Shaping a minibinder for a clostridial ribonuclease P protein

How does a small helical protein grip a surface crowded with positive charge? The target is the protein component of ribonuclease P from Clostridia, and the site mixes lysines and arginines with nonpolar side chains on its strands. A binder has to cover the greasy parts while compensating any charged or polar groups that it deprives of water.

The target sequence is: MAMEILKKKKDFQRVYRRGHSVASNVLVLYLSRNRGQGRRFGFSVSKKTGKAVVRNRVRRVLREICRLNEGWFPQDHDVVIIARREAVGKNFHDLAAQLYHLTRRAARKMTLKG

The starting binder, a helical protein of 77 residues, is: DSLELFEYLFGELFEILSNEAFIALHEFINIFKDAGNDEKQLKNLKAKIAKYFDERGIPYTERQLELMGAFQKFLLQ

The predicted pose of the binder on its target:
Amino acid sequence: MAMEILKKKKDFQRVYRRGHSVASNVLVLYLSRNRGQGRRFGFSVSKKTGKAVVRNRVRRVLREICRLNEGWFPQDHDVVIIARREAVGKNFHDLAAQLYHLTRRAARKMTLKG
Amino acid sequence: DSLELFEYLFGELFEILSNEAFIALHEFINIFKDAGNDEKQLKNLKAKIAKYFDERGIPYTERQLELMGAFQKFLLQ
Repeated sequence: MAMEILKKKKDFQRVYRRGHSVASNVLVLYLSRNRGQGRRFGFSVSKKTGKAVVRNRVRRVLREICRLNEGWFPQDHDVVIIARREAVGKNFHDLAAQLYHLTRRAARKMTLKG
Repeated sequence: DSLELFEYLFGELFEILSNEAFIALHEFINIFKDAGNDEKQLKNLKAKIAKYFDERGIPYTERQLELMGAFQKFLLQ
């Protein structure tokens, strides 16, 4: 059950250009339909959140949340999660709740052909 | 590179926009994308953003509007 990770700059660029986003003061969620490649996850942490050590820890927490909760996300979508500065102050449980709420808002928009 | 420029512009918007304005910009971008708009539809992009914000009662400065327009234009090209 290995989670597929987006690594290439062009994959992120495509998601930002073609995807739809849902934003809060803590996280931004981008979703872009792909060509039947299953769920693929990318994680971006703003340089304004802190030093590399801080950014890497936030990225690892978000990755683990997604690994444990792949079912929150639509099939065959590229998923990019961007952490804002306010994400640094939140623990695993708080970030998971924040992300879950974003996934529910995104799901509603998709059923409205969003 | 273009990803670095995106992350720079995106980060600047995070810092200067209210949460309400930031969310509204993303909703506007979604609407603009859903309408099938392309590069030739970029005329008066700032005015379209301003109209969307005015209709929703969301305040913005001229500097914020400039940055939002530049960001959206970058995304669509």

All structures and outcomes here are predictions from a structural model, plausible but untested by experiment. Each round mutates the incumbent, meaning the best binder so far.

Round 1 changes phenylalanine 14 to valine and glutamate 27 to alanine. Phe14 rests against the target's Ile82 and Arg84, while Glu27 forms a salt bridge with its Lys109. What follows when both side chains shrink?

Result: Computed binding goes down, and the starting design stays. The variant cannot be placed reliably on the target, so its contacts are unknown and neither mutation can be singled out.

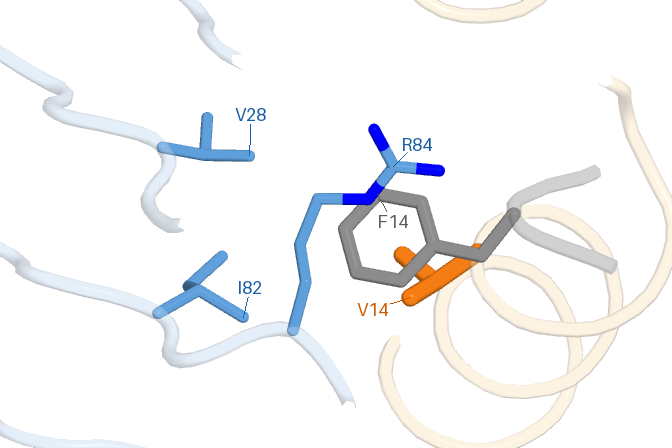
Phenylalanine 14 to valine, with the old side chain in gray, the new one in orange, and the target's Val28, Ile82 and Arg84 in blue. In every panel, a dashed line is a polar contact in that particular model; some don't hold up in repeat predictions, and the text doesn't count them.

Round 2 changes glutamate 7 to isoleucine, phenylalanine 14 to arginine, glutamate 15 to isoleucine and isoleucine 23 to lysine. Glu7 grazes target Ser44, Phe14 covers target Ile82 and Arg84, Glu15 touches target Lys48 and pairs with Arg85, and Ile23 meets target Ala23. How does the site respond to this redistribution of charge?

Result: The mutations lower computed binding and are dropped. No dependable pose emerges, but removing two acids and adding two bases probably suits a positive surface poorly.

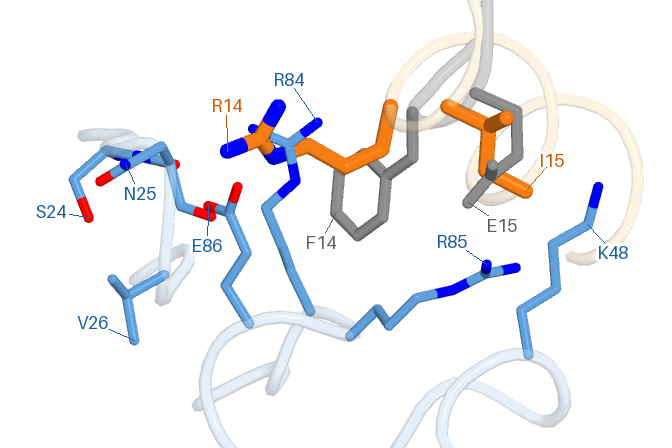
Phenylalanine 14 to arginine and glutamate 15 to isoleucine, overlaid on the earlier pose near target Lys48, Arg84 and Arg85.

Round 3 changes aspartate 38 to arginine in the binder's third helix. Asp38 has no lasting contact with the target. Does reversing its charge matter?

Result: Computed binding goes up, and Arg38 is carried forward. It has no steady partner either, although the binder's Phe74 gains a backbone hydrogen bond to target Arg17. The effect may be indirect, as the contacts at position 38 do not explain it.

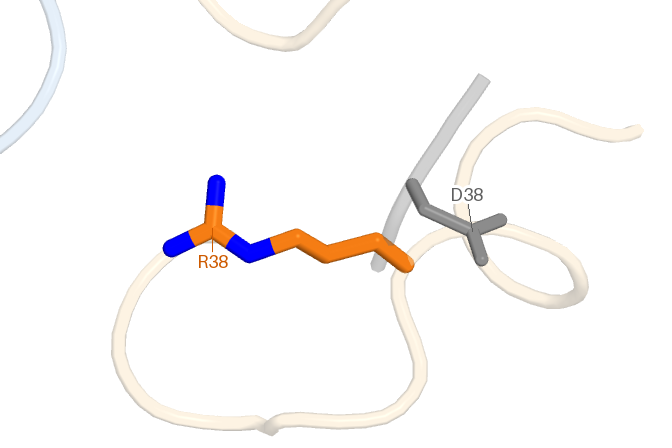
Aspartate 38 to arginine, with no target residue near enough to draw.

Round 4 changes serine 2 to asparagine and phenylalanine 6 to proline, both in the first helix. Ser2 brushes the target's Gln13 and Arg17, and Phe6 lies against its Tyr16. What would you expect?

Result: Computed binding falls steeply, and the incumbent stands. The model finds no trustworthy placement. Proline is the likelier cause, since it removes an aromatic ring and lacks the amide hydrogen that a helix uses, but it is not tested alone.

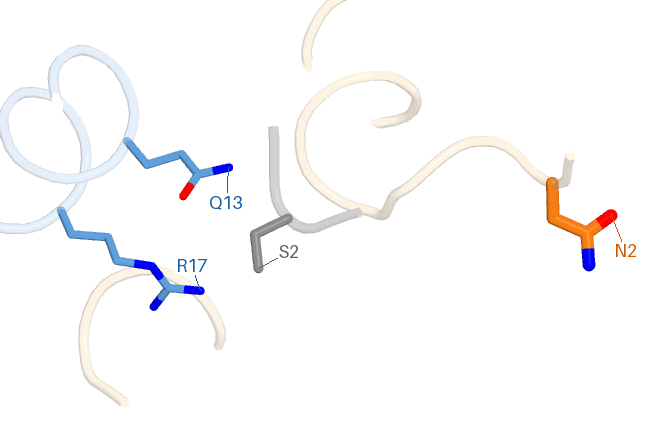
Serine 2 to asparagine, overlaid on the earlier pose beside target Gln13 and Arg17.

Round 5 changes phenylalanine 14 to alanine and phenylalanine 74 to tryptophan. In the incumbent, Phe14 leans on target Arg84, while Phe74, in the fifth helix, touches target Arg17 and bonds to it through the backbone. With one ring removed and another enlarged, where does the balance fall?

Result: A large rise in computed binding brings both mutations into the incumbent. Ala14 makes a backbone hydrogen bond to target Arg84. Trp74 keeps the Arg17 contacts and spreads onto target Gln13 and Tyr16, and the binder's Leu3 picks up target Phe12. The broader indole may cover the target helix better, and alanine may permit a closer approach, but their shares cannot be separated.

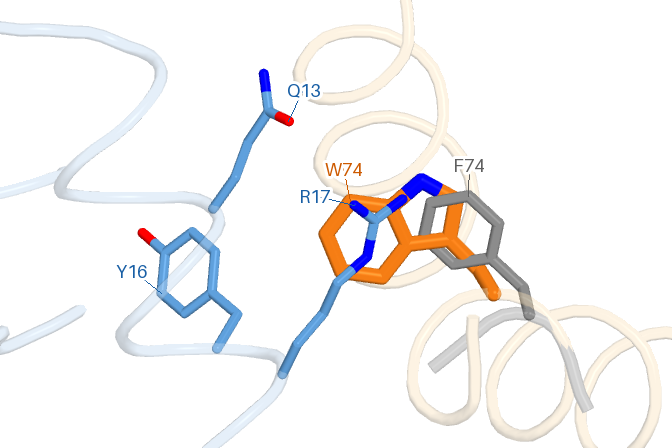
Phenylalanine 74 to tryptophan, with target Gln13, Tyr16 and Arg17.

Round 6 changes glutamate 27 to serine in the second helix. Glu27 now forms salt bridges with the target's Arg105 and Lys109. Can a small hydroxyl side chain do this job?

Result: Computed binding drops sharply, so Glu27 stays. Ser27 hardly reaches Lys109. The binder's Asn30 gains contacts with target Ser21, but it and Asp34 lose contacts with target His20, and Leu3 leaves target Phe12. The acid seems to hold this helix in position through charge pairing.

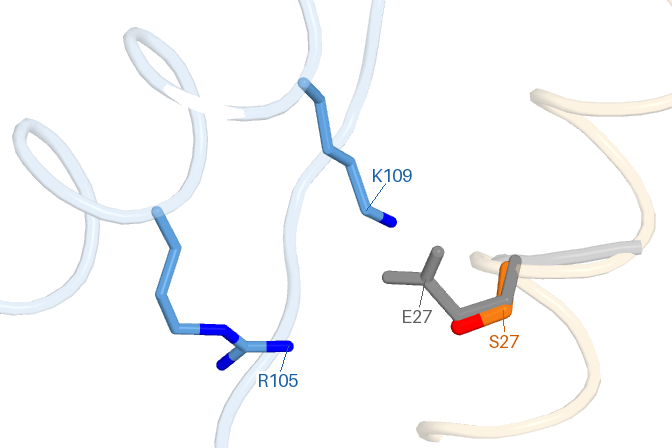
Glutamate 27 to serine, with target Arg105 and Lys109.

Round 7 changes leucine 67 to valine in the fifth helix, where Leu67 makes no regular contact with the target. What does a shorter side chain do here?

Result: Computed binding is essentially unchanged, and the incumbent keeps leucine. Val67 also stays clear of the target, which probably explains the tolerance.

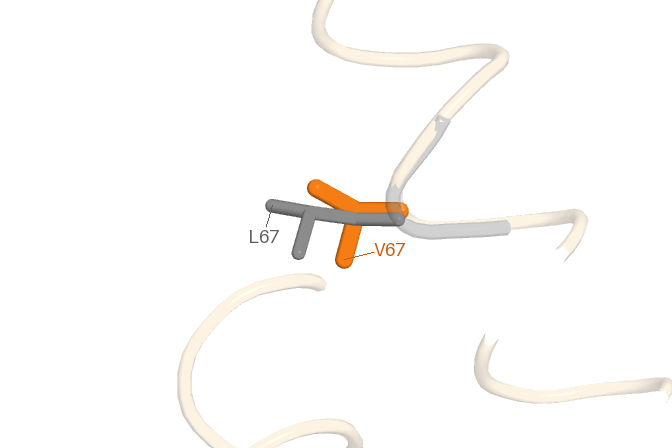
Leucine 67 to valine, with no target residue within drawing range.

Round 8 changes leucine 3 to phenylalanine, glycine 11 to leucine, lysine 33 to histidine and aspartate 34 to glutamate. Leu3 nestles among target Lys9, Phe12, Gln13 and Tyr16, and Gly11 skims target Lys48. Lys33 hydrogen bonds to the target backbone at Tyr16, Arg17 and Gly19, while Asp34 bonds to target His20 and pairs with Lys113. How do these four exchanges add up?

Result: Computed binding goes far down, and none is kept. Phe3 retains the same neighbours and Leu11 reaches target Ser46, but His33 only grazes Arg17 and Gly19, Glu34 merely rests on Lys113, and the binder's Phe6 loses target Ile82. The missing polar bonds are a plausible cause, as histidine lacks lysine's reach, though no mutation is isolated.

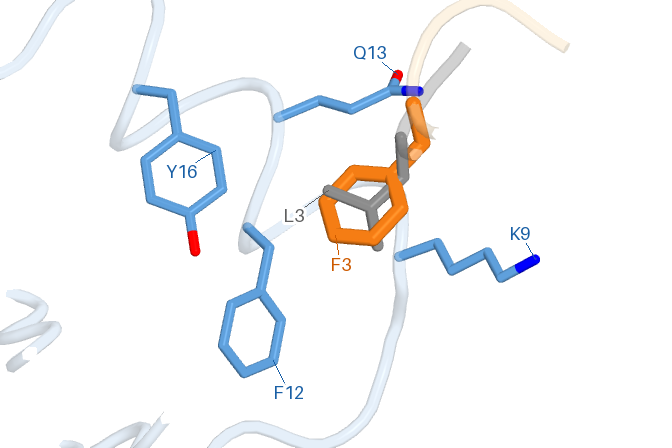
Leucine 3 to phenylalanine, among target Lys9, Phe12, Gln13 and Tyr16.

Round 9 changes glutamate 27 to aspartate, shortening the acid that pairs with target Arg105 and Lys109. How much does one methylene group count?

Result: Computed binding holds about level, and Glu27 remains. Asp27 keeps only the bridge to Lys109. Set beside serine, this suggests that a negative charge reaching Lys109 matters more than exact length.

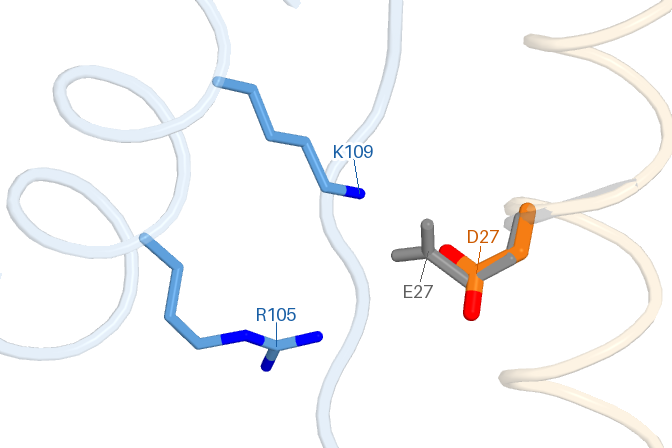
Glutamate 27 to aspartate, with target Arg105 and Lys109.

Round 10 changes arginine 38 to lysine. At this stage Arg38 lightly touches target Arg17. Are the two bases interchangeable?

Result: There is no clear movement in computed binding, so Arg38 stays. Lys38 has no persistent target contact, suggesting that arginine's light touch contributes little.

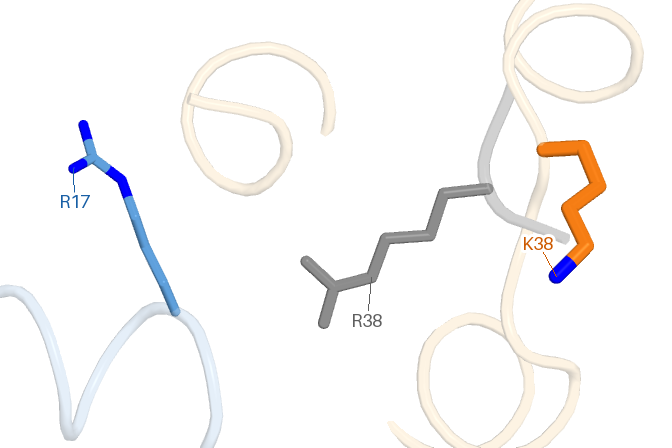
Arginine 38 to lysine, near target Arg17.

Round 11 changes leucine 3 to serine, phenylalanine 6 to isoleucine, alanine 14 to aspartate and isoleucine 23 to tyrosine. Leu3 sits among target Lys9, Phe12, Gln13 and Tyr16, and Phe6 spans target Tyr16 and Ile82. The backbone of Ala14 bonds to target Arg84, and Ile23 lies on target Ala23 and Ser24. What comes of making this face more polar?

Result: Computed binding declines heavily, leaving the incumbent in place. Asp14 forms a salt bridge with target Arg84 and bonds to the backbone of Arg85, and Tyr23 bonds to the backbone of target Asn25. However, Ser3 disengages, Ile6 retains only Tyr16, and the binder's Trp74 loses its bond to target Arg17. Lost nonpolar packing probably outweighs the new polar contacts.

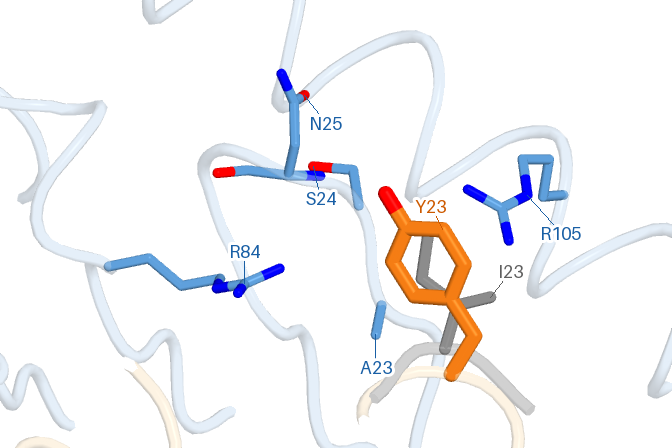
Isoleucine 23 to tyrosine, with target Ala23, Ser24 and Asn25 among the residues drawn.

Round 12 changes alanine 14 to valine, at the residue whose backbone bonds to target Arg84. What do two more methyl groups bring?

Result: Down goes computed binding, by a wide margin, and Ala14 is retained. Val14 loses the hydrogen bond and scarcely meets Arg84. Branching so near the backbone may obstruct the approach or strain the helix.

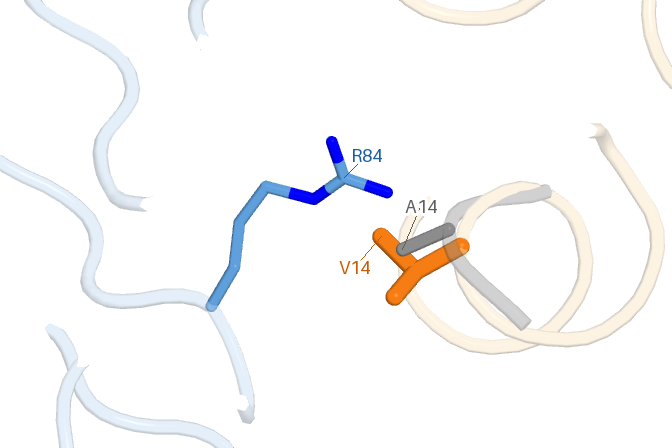
Alanine 14 to valine, beside target Arg84.

Round 13 changes asparagine 30 to leucine. Asn30 touches the target's His20 and hydrogen bonds to the backbone of its Ser21. How does a nonpolar side chain of similar size fare?

Result: The loss in computed binding is large, so Asn30 stays. Leu30 contacts target His20 and Lys109, but its side chain cannot hydrogen bond. The binder's Phe22, His26 and Glu27 also lose their respective links to target Ala23, Ser21 and Lys109. The amide appears to align the second helix along the target strand.

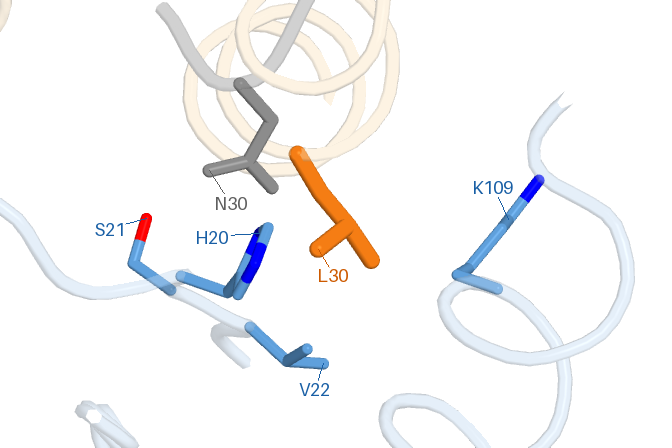
Asparagine 30 to leucine, with target His20, Ser21, Val22 and Lys109.

Round 14 changes serine 2 to threonine, alanine 14 to aspartate, phenylalanine 32 to leucine and leucine 67 to valine. Ser2 currently hydrogen bonds to target Arg17, and the Ala14 backbone to target Arg84, while Phe32 and Leu67 have no steady target partner. Which way does this combination go?

Result: Computed binding rises, and all four mutations enter the incumbent. Asp14 forms a salt bridge with target Arg84 and backbone hydrogen bonds with Arg85. Thr2 rests on target Gln13, to which the binder's Leu3 adds a backbone bond. The binder's Phe10 reaches Arg84, and its Glu15 switches salt bridges from target Arg85 to Lys48. An acid beside two arginines is an appealing explanation, but Asp14 is never tested alone and does not rescue round 11.

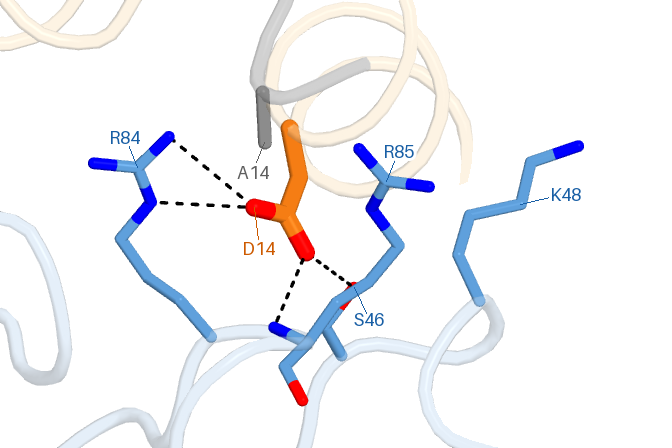
Alanine 14 to aspartate, with target Ser46, Lys48, Arg84 and Arg85.

Round 15 changes isoleucine 23 to asparagine. Ile23 lies across target Ala23 and Ser24. Does this position care about polarity?

Result: Computed binding stays much the same, and Ile23 is kept. Asn23 still touches Ala23, so the Ser24 contact seems dispensable.

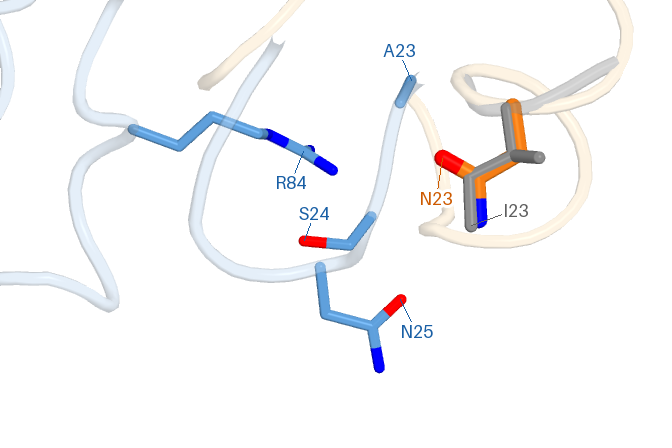
Isoleucine 23 to asparagine, with target Ala23, Ser24, Asn25 and Arg84.

Round 16 changes phenylalanine 10 to tyrosine and phenylalanine 22 to serine. Phe10 covers target Val28, Ser46, Ile82 and Arg84, and Phe22 covers target Ala23, Val28 and Arg84. What happens with a hydroxyl at each position?

Result: Computed binding plunges, and both mutations are discarded. With no credible pose to inspect, we can only infer that serine uncovers nonpolar surface, that tyrosine's hydroxyl is costly to bury, or both.

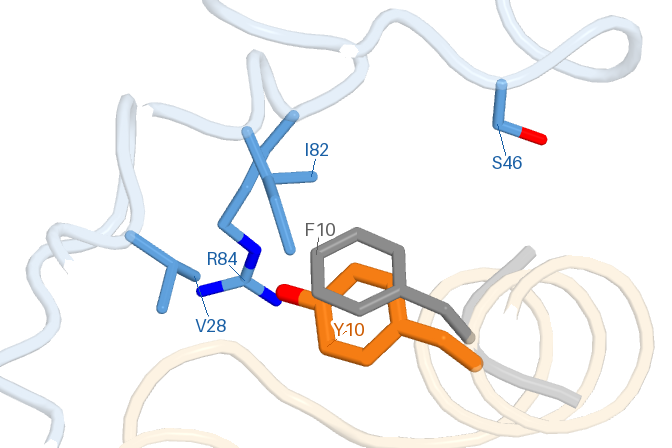
Phenylalanine 10 to tyrosine, with target Val28, Ser46, Ile82 and Arg84.

The best design overall comes from round 14, with computed binding far above the start. It carries Thr2, Asp14, Leu32, Arg38, Val67 and Trp74, and its sequence is: DTLELFEYLFGELDEILSNEAFIALHEFINILKDAGNREKQLKNLKAKIAKYFDERGIPYTERQLEVMGAFQKWLLQ

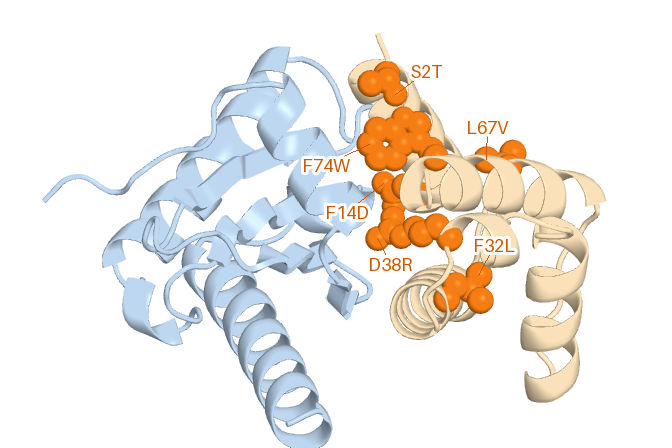
The final complex, with the target in pale blue, the binder in pale orange, and side chains that differ from the start as orange spheres.

What, then, does this target want? The predictions favor nonpolar cover in two places: the binder's Phe10 and Phe22 over the strands around target Val28, and its Leu3, Phe6 and Trp74 around target Tyr16. That evidence comes from combined mutations. Single mutations speak more directly for an acid at binder position 27, facing target Lys109, and for asparagine at 30, bonding to the target backbone at Ser21. Binder position 14 does best in designs with alanine or aspartate beside target Arg84, position 38 prefers a base to aspartate, and Lys33 and Asp34 appear worth preserving for their polar bonds.

Binder positions 23 and 67 tolerate the single substitutions tried. The predictions argue against valine at 14 and against removing the charge at 27 or the amide at 30. With less certainty, they also disfavor proline in the first helix, small polar replacements for the nonpolar anchors, and a more positive charge on the face that meets target Arg84 and Arg85.